Designing a small helical binder for a VRR-NUC protein

The starting design is a 93-residue helical minibinder that lies along a helix near the N terminus of its target, a VRR-NUC domain-containing protein from Gemmata massiliana. All structures and binding effects here come from computer prediction, and none is measured.

Target, possibly one domain of the protein: MGMKIPRNVADDCLRLAGIDPLEGASESEFQAQLVREAKRLGWECYHTHDSRRSEAGFPDLVLIRGPVLIVAELKVKRNKPTAAQVKWLELFAGAGARAFHWRPENWAEIVEQLRAA

Starting binder: GRRRRRRRRRELEEVLERIKGFSKKEVREVMSEMLIKAIIIAQRRSGKDRERRKKIIRKVIRLMKLLARYLSSSEQRATIYEVVDVGRRQLDQ

Computed backbone of the complex, before any changes:
């Protein structure tokens, strides 16, 4: 008896209707939906709970599936990555990870990256 | 542009293919979930703007009608229209 991973057809339908289910979402709401989708697609997920206890700019999200490592800095609304956050993304990319700055508007790309690995 | 239009057509076709295999119960669950989420989003985004709230709900109703037009199962269509009726009642509030 395998685990049921629900298909998120309702959110795809909302997007078809021109309604972004993440419009106006907080960063935590965006993160939660991304993590749910990543877990559905078989990723092990880690996210920081308190950035004050991490190195400045360390990515919000680390995803691992088999040999693939994705790190992501998540931003919503008008927020942009800091220089420290960009530096960490570049360091991870140089080490072979797939490193992204992701926003809710990037949802199609996010899903493509989660499936491709 | 042309690429955006082709992408949206592909997305519609993918959703329809997934729904074609759904039972009546699964169709009702997905359409109800979409409507419930839209109501929540409309309340969050619109604040006191009732017309913006109604506009969001109307977009969902139009999509449900569009999906029903492309589905060949009369049971699936009827089920979608049950949820459309629920959505229409939300416009009266």
């Amino acid at each position: 008896m395998g685990m049921k991973i629900p298909r998120n057809v309702a959110d795809d339908c909302l997007r078809l209707a021109g309604i972004d289910p993440l419009e106006g979402a907080s960063e935590s709401e965006f993160q939660a939906q991304l993590v749910r989708e990543a877990k559905r697609l078989g990723w092990e997920c880690y996210h920081t709970h308190d950035s004050r206890r991490s190195e400045a700019g360390f990515p919000d999200l680390v995803l691992i599936r088999g040999p693939v490592l994705i790190v992501a800095e998540l931003k919503v609304k008008r927020n942009k990555p800091t220089a420290a956050q960009v530096k960490w993304l570049e360091l991870f990319a140089g080490a072979g990870a797939r490193a992204f700055h992701w926003r809710p508007e990037n949802w199609a790309e996010i899903v493509e990256q989660l499936r491709a690995a | 542009g042309r690429r955006r239009r082709r992408r949206r057509r592909r997305e519609l076709e993918e959703v329809l293919e997934r729904i074609k295999g759904f039972s009546k119960k699964e169709v009702r669950e997905v359409m109800s979930e979409m409507l419930i989420k839209a109501i929540i989003i409309a309340q969050r985004r619109s604040g006191k703007d009732r017309e913006r709230r109604k506009k969001i709900i109307r977009k969902v109703i139009r999509l449900m009608k569009l999906l029903a037009r492309y589905l060949s199962s009369s049971e699936q269509r009827a089920t979608i229209y049950e949820v459309v009726d629920v959505g229409r009642r939300q416009l009266d509030q």

The binder's first helix runs past target Val9, Asp12 and Leu16. Its second covers target Ala10, Cys13 and Leu14 and forms salt bridges to Asp11 and Glu23, while its third meets Leu16, Ala17 and the loop residue Ile19. Each mutant is built from and compared with the reference, the best design so far. Mutations always refer to the binder.

1. In the first helix, binder Arg8 and Glu11 graze target Leu16; in the third, Leu63 rests on target Cys13, Leu16 and Ala17. What do R8K, E11D and L63A do? Result: Predicted affinity holds steady. Ala63 keeps only Ala17, Asp11 still grazes Leu16, and Lys8 hydrogen-bonds to that leucine's backbone. Either the lost packing matters little or the new bond offsets it.

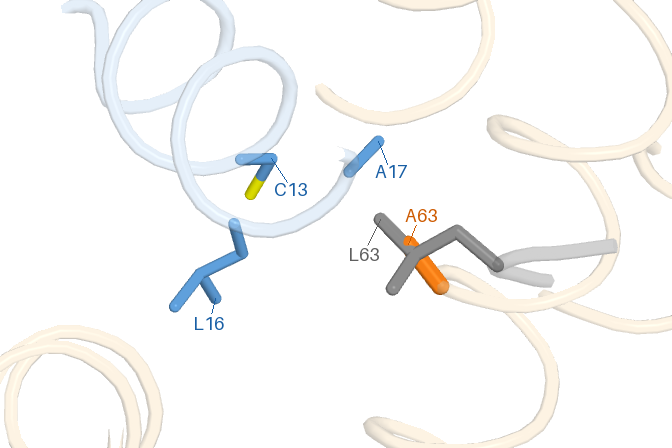
L63A beside target Cys13, Leu16 and Ala17, with the old side chain gray, the new one orange and target residues blue. The close-ups each come from a single predicted structure, whose polar contacts are dashed; the text counts only contacts that most of the models share.

2. Binder Arg8 skims target Leu16, and Ile56, in the third helix, leans on target Ile19. How does R8K fare with I56V? Result: No change in binding is expected. Valine still reaches Ile19 despite being a carbon smaller. Lys8 only brushes Leu16 here, so its hydrogen bond seems undependable.

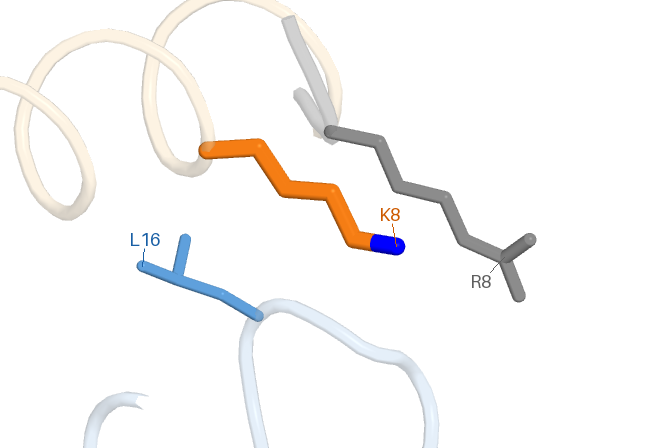
R8K near target Leu16.

3. Binder Leu12 touches target Leu16; in the second helix, Glu33 lies against target Ala10 and Arg44 has no regular partner. What follows from L12F, E33R and R44H? Result: The mutant matches the reference in silico. Phe12 keeps Leu16 and His44 stays free. Arg33 brings its positive charge near target Arg7, and binder Ile19 leaves target Val9, at no apparent net cost.

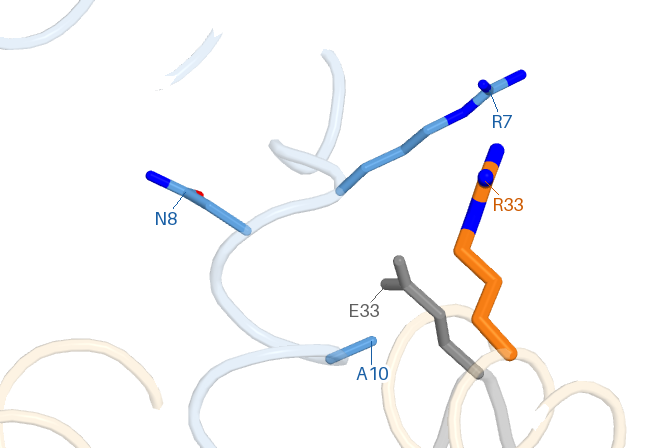
E33R with target Arg7, Asn8 and Ala10.

4. In the first helix, binder Arg18 and Ile19 both contact target Val9, and Arg18 pairs with target Asp12. What about R18K and I19T? Result: Binding is predicted to stay about the same. Lys18 preserves both contacts, though it nears the like-charged target Arg40. Thr19 hardly reaches Val9 and binder Phe22 moves from Val9 to target Ile5, while binder Val15 gains target Asp12 and Cys13. The losses and gains may balance.

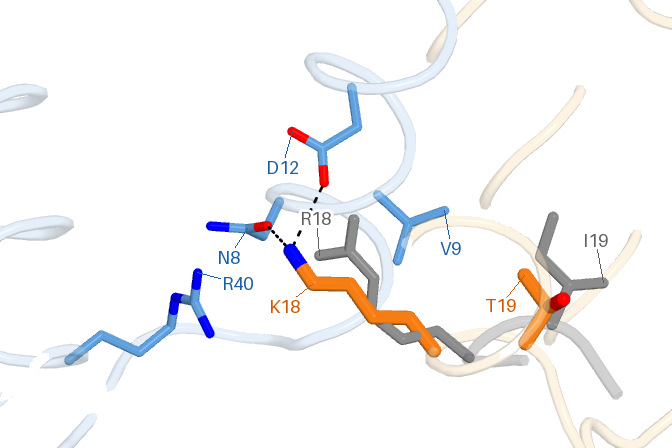
R18K and I19T near target Val9, Asp12 and Arg40, with the old binder laid onto the new pose.

5. Binder Glu11 just reaches target Leu16, and Glu33 sits against target Ala10. What happens when E11L and E33I make both nonpolar? Result: The mutant is predicted to bind more tightly and becomes the reference. Leu11 settles against target Asp12 and Leu16, and Ile33 retains Ala10. Hydrocarbon probably suits these partly greasy surfaces better than carboxylates, which are costly to strip of water, but the credit cannot be divided.

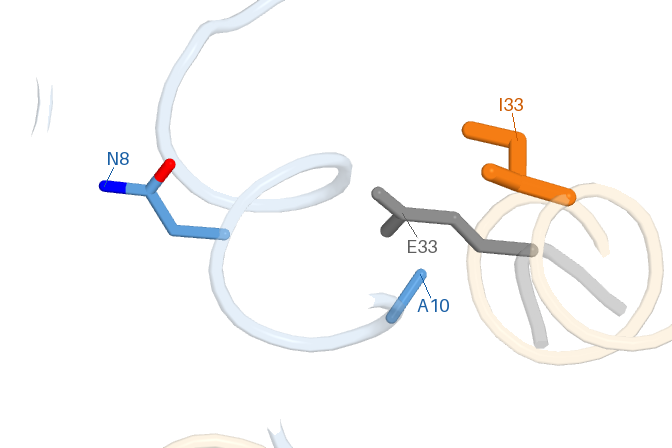
E33I beside target Asn8 and Ala10.

6. Binder Lys59, in the third helix, lies against target Ile19. Does K59R make a difference? Result: It is expected neither to help nor to hurt. Arg59 gives up that packing for glancing contact with target Ala17 and Gly18, and binder Arg18 picks up target Arg40. The lysine's contact appears dispensable.

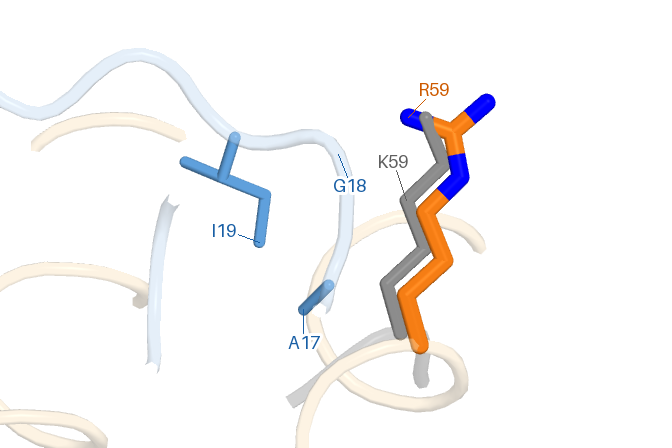
K59R near target Ala17, Gly18 and Ile19.

7. In the second helix, binder Arg28 has no lasting contact and Glu29 grazes target Pro6; Leu63 covers target Cys13, Leu16 and Ala17. Where do R28Y, E29N and L63V lead? Result: Predicted affinity is essentially unchanged. Tyr28 and Asn29 find no partner, Val63 lets go of Cys13, and binder Leu11 adds target Arg15. Position 63 again seems to tolerate a smaller residue.

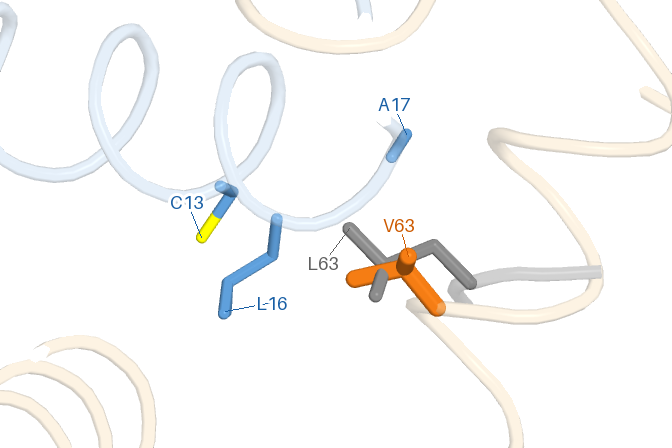
L63V beside target Cys13, Leu16 and Ala17.

8. Binder Glu29 skims target Pro6, Lys59 meets target Ile19, and Gln90, in the fourth helix, is unengaged. What comes of E29N, K59R and Q90H? Result: The two designs perform alike in silico. Asn29 still skims Pro6, Arg59 brushes target Ala17 through Ile19, and His90 remains free. These positions probably carry little load in this pose.

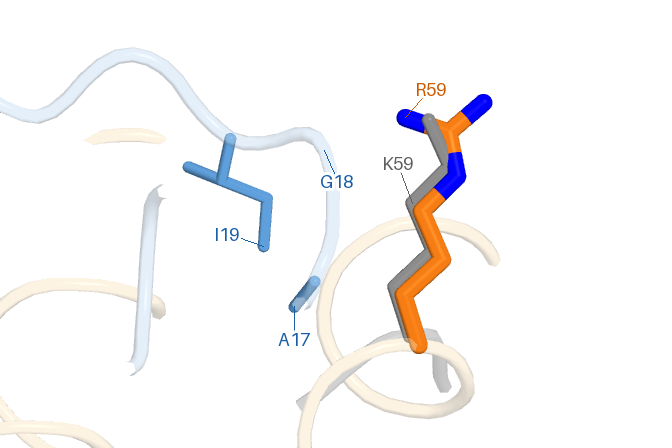
K59R alongside target Ala17, Gly18 and Ile19.

9. Binder Leu63 fills the space by target Cys13, Leu16 and Ala17. What does a charge do there, with L63K? Result: The prediction shows no real change in binding. Lysine's carbon chain keeps Leu16 and Ala17, its tip hydrogen-bonds to the Leu16 backbone, and binder Leu67 takes over Cys13. A long side chain can apparently supply the packing while its charge stays at the edge.

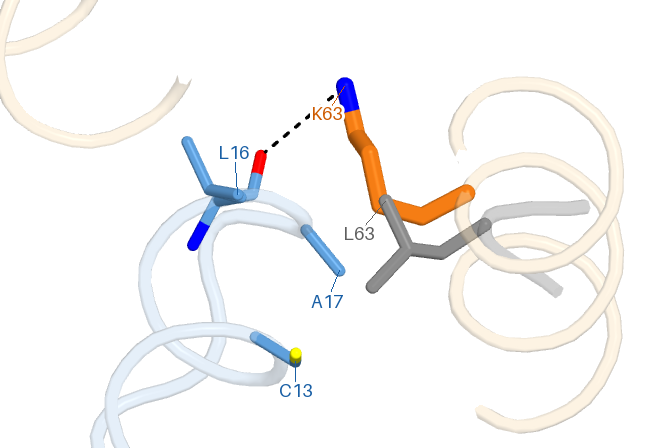
L63K with target Cys13, Leu16 and Ala17.

10. Binder Ile56 leans on target Ile19. How does the longer, unbranched side chain of I56M do? Result: Predicted affinity rises, and this mutant is the new reference. Met56 contacts the same Ile19, while binder Arg52 gains a salt bridge to target Glu23. Flexible methionine may fit the loop better than either isoleucine or valine, allowing that pair to form.

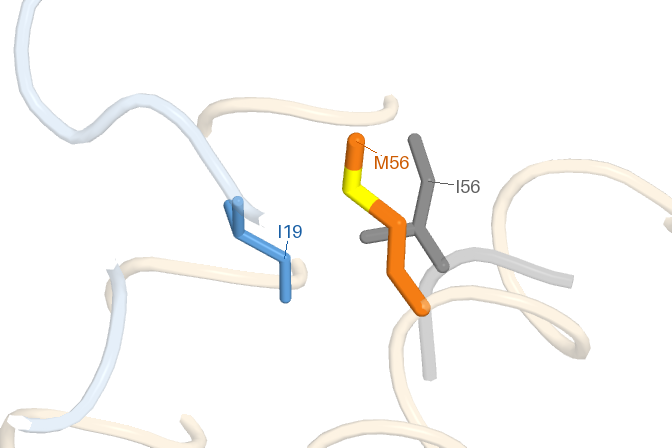
I56M against target Ile19.

11. Binder Leu12 contacts target Leu16 from the first helix. What is the effect of L12V? Result: It is predicted to diminish binding, so Leu12 stays. Valine still touches Leu16, but binder Val15 loses target Asp12, and the salt bridges from binder Arg44 and Arg52 to target Glu29 and Glu23 vanish. A short, branched residue that favors helices less may alter how the binder seats; the larger phenylalanine was tolerated in mutant 3.

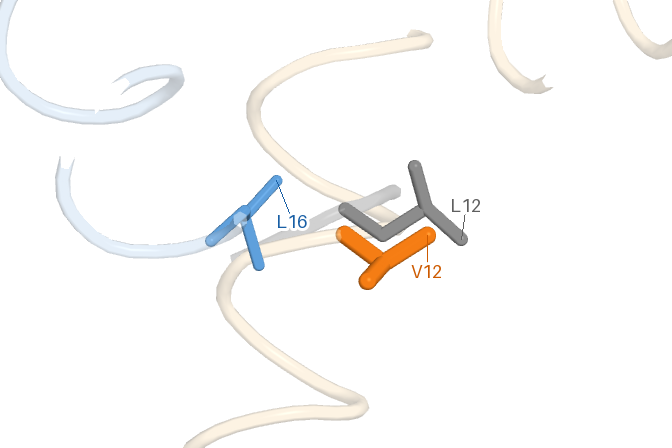
L12V beside target Leu16.

12. Binder Arg18 touches target Val9 and pairs with Asp12, near Arg40. In the second helix, Val30 covers target Pro6, Val9 and Ala10, and Met34 covers Cys13 and Leu14. How do R18M, V30A and M34F fare? Result: The mutant underperforms in silico. Met18 contacts target Ile5 and Val9 but forfeits the salt bridge, Ala30 loses Ala10, and Phe34 adds Ala10 and Ala17. Binder Ile41 leaves target Pro21 and Glu23, and Arg44 loses target Glu29. The ring may pry the helix from the target loop, though any of the mutations could be responsible.

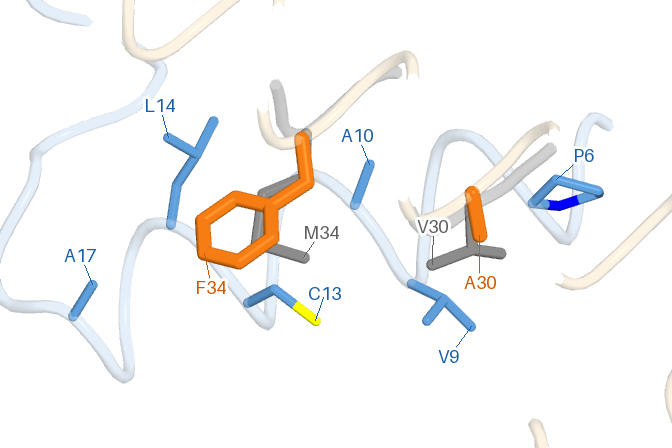
M34F and V30A with target Pro6, Val9, Ala10, Cys13, Leu14 and Ala17.

13. Neither binder Lys25, in the second helix, nor Glu82, in the fourth, has a steady hold on the target. What do K25R and E82R bring? Result: Predicted binding stays level. Neither arginine finds a partner, suggesting that added positive charge does little by itself.

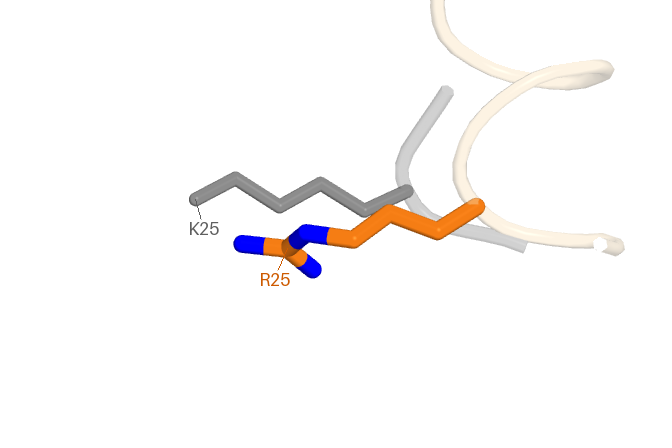
K25R, with no target residue close enough to draw.

14. Binder Met34 lies over target Cys13 and Leu14, and Ile41 meets target Ile19, Pro21 and Glu23. What if M34F is paired with I41A? Result: This mutant is predicted to bind more weakly. Phe34 again adds Ala10 and Ala17, but Ala41 scarcely reaches Ile19, and binder Arg44 and Arg52 lose their polar links to target Glu23 and Glu29. Both Phe34 mutants loosen the hold on this loop, although the ring is never tested alone.

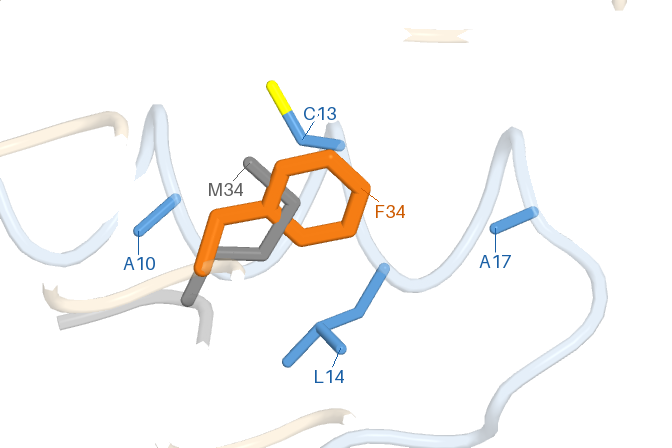
M34F beside target Ala10, Cys13, Leu14 and Ala17.

15. Binder Ile36, in the second helix, and Glu82 and Arg89, in the fourth, make no regular target contact. What happens with I36F, E82R and R89Y? Result: Predicted affinity rises sharply, and the mutant becomes the reference. The pose shifts, and Phe36 nestles among target Ala25, Phe30, Gln33, Pro104 and Trp107. Tyr89 lies against target Leu41, Val111 and Arg115, and Arg82 pairs with target Glu112. Binder Glu29 and Ile33 reach target Glu105, while first-helix salt bridges to target Glu112 and Arg115 disappear. Burying aromatic rings in a second hydrophobic patch is the likely reason. E82R showed no benefit in mutant 13, so any contribution from it probably depends on the new pose.

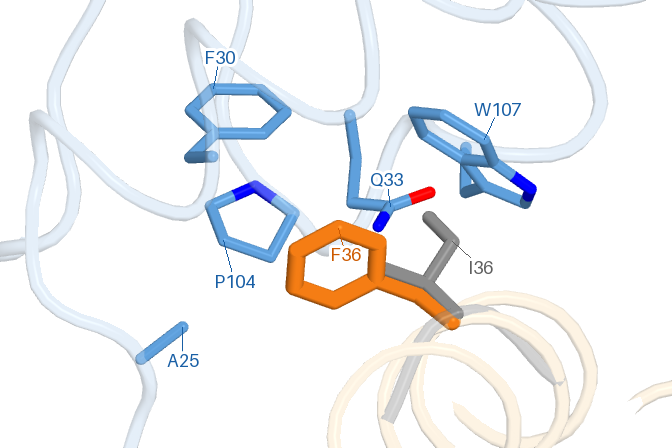
I36F among target Ala25, Phe30, Gln33, Pro104 and Trp107, with the old binder laid onto the new pose.

16. Along the second helix, binder Glu29 now touches target Glu105, Ile33 spans target Pro6, Arg7, Ala10 and Glu105, and Gln43 grazes target Gln33 and Arg36. What do E29N, I33E and Q43R do? Result: The mutant underperforms badly in silico. Glu33 keeps only Ala10, Asn29 and Arg43 have no steady partners, and binder Leu35 and Ile40 lose target Trp107 and Glu29. A carboxylate at 33 plausibly fits poorly near the acidic Glu105, though the other mutations may share the blame.

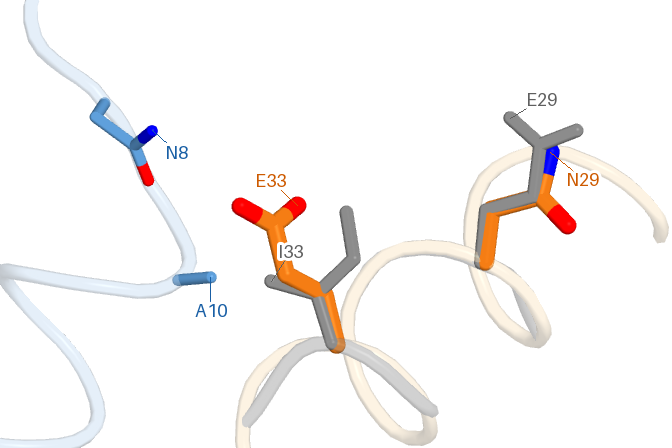
I33E and E29N near target Asn8 and Ala10, with the old binder laid onto the new pose.

17. Binder Ile33 spans target Pro6, Arg7, Ala10 and Glu105, Phe36 occupies the pocket by target Phe30 and Trp107, and Lys59 meets target Ile19. How do I33K, F36V and K59Y turn out? Result: Predicted affinity falls steeply. Lys33 gains target Pro104 and a salt bridge to Glu105 but loses Pro6 and Arg7. Val36 keeps only Pro104 and Trp107, and Tyr59 merely brushes target Ala17. The underfilled pocket is a likely cause, though not an isolated one, and the new salt bridge does not rescue the mutant.

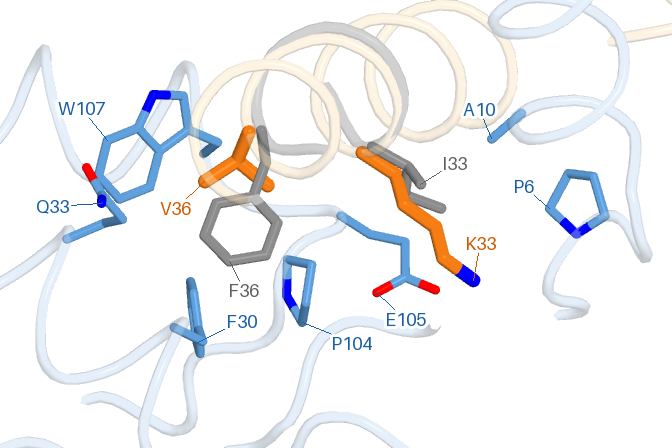
F36V and I33K with target Pro6, Ala10, Phe30, Gln33, Pro104, Glu105 and Trp107.

The best design is mutant 15, carrying E11L, E33I, I36F, I56M, E82R and R89Y. It far outperforms the start in silico, and its interface is predicted with confidence.

Final binder: GRRRRRRRRRLLEEVLERIKGFSKKEVREVMSIMLFKAIIIAQRRSGKDRERRKKMIRKVIRLMKLLARYLSSSEQRATIYRVVDVGRYQLDQ

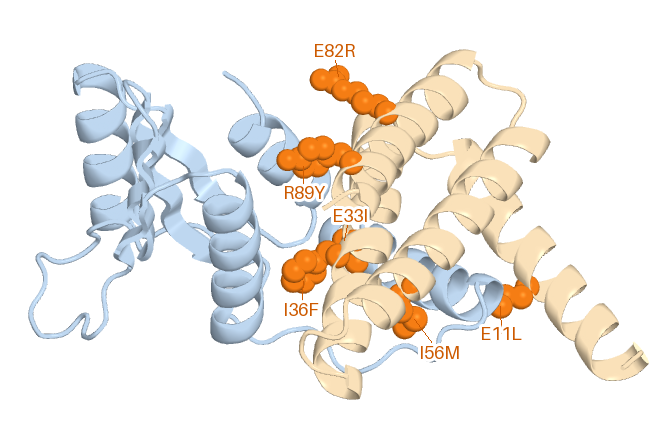
The final complex, with the target pale blue, the binder pale orange and side chains that differ from the start as orange spheres.

What does this target want? The predictions favor a binder that covers two patches. On the first, running from target Pro6 to Ile19, they favor nonpolar binder residues: leucine at 11 and 12, valine at 30, isoleucine at 33 and 41, and methionine at 34 and 56. Binder Arg18, Lys37 and Arg44 add salt bridges to target Asp12, Asp11 and Glu29. On the second, they favor an aromatic ring at 36 by target Phe30 and Trp107, another at 89 by target Leu41 and Val111, and arginine at 82 facing target Glu112. Several of these preferences rest on mutations made together.

Binder positions 8, 59 and 63 look tolerant in the earlier pose. The predictions argue against valine at 12 and, less certainly, against shrinking 30, 36 or 41, placing a ring at 34, or putting a charge at 33 once both patches are engaged.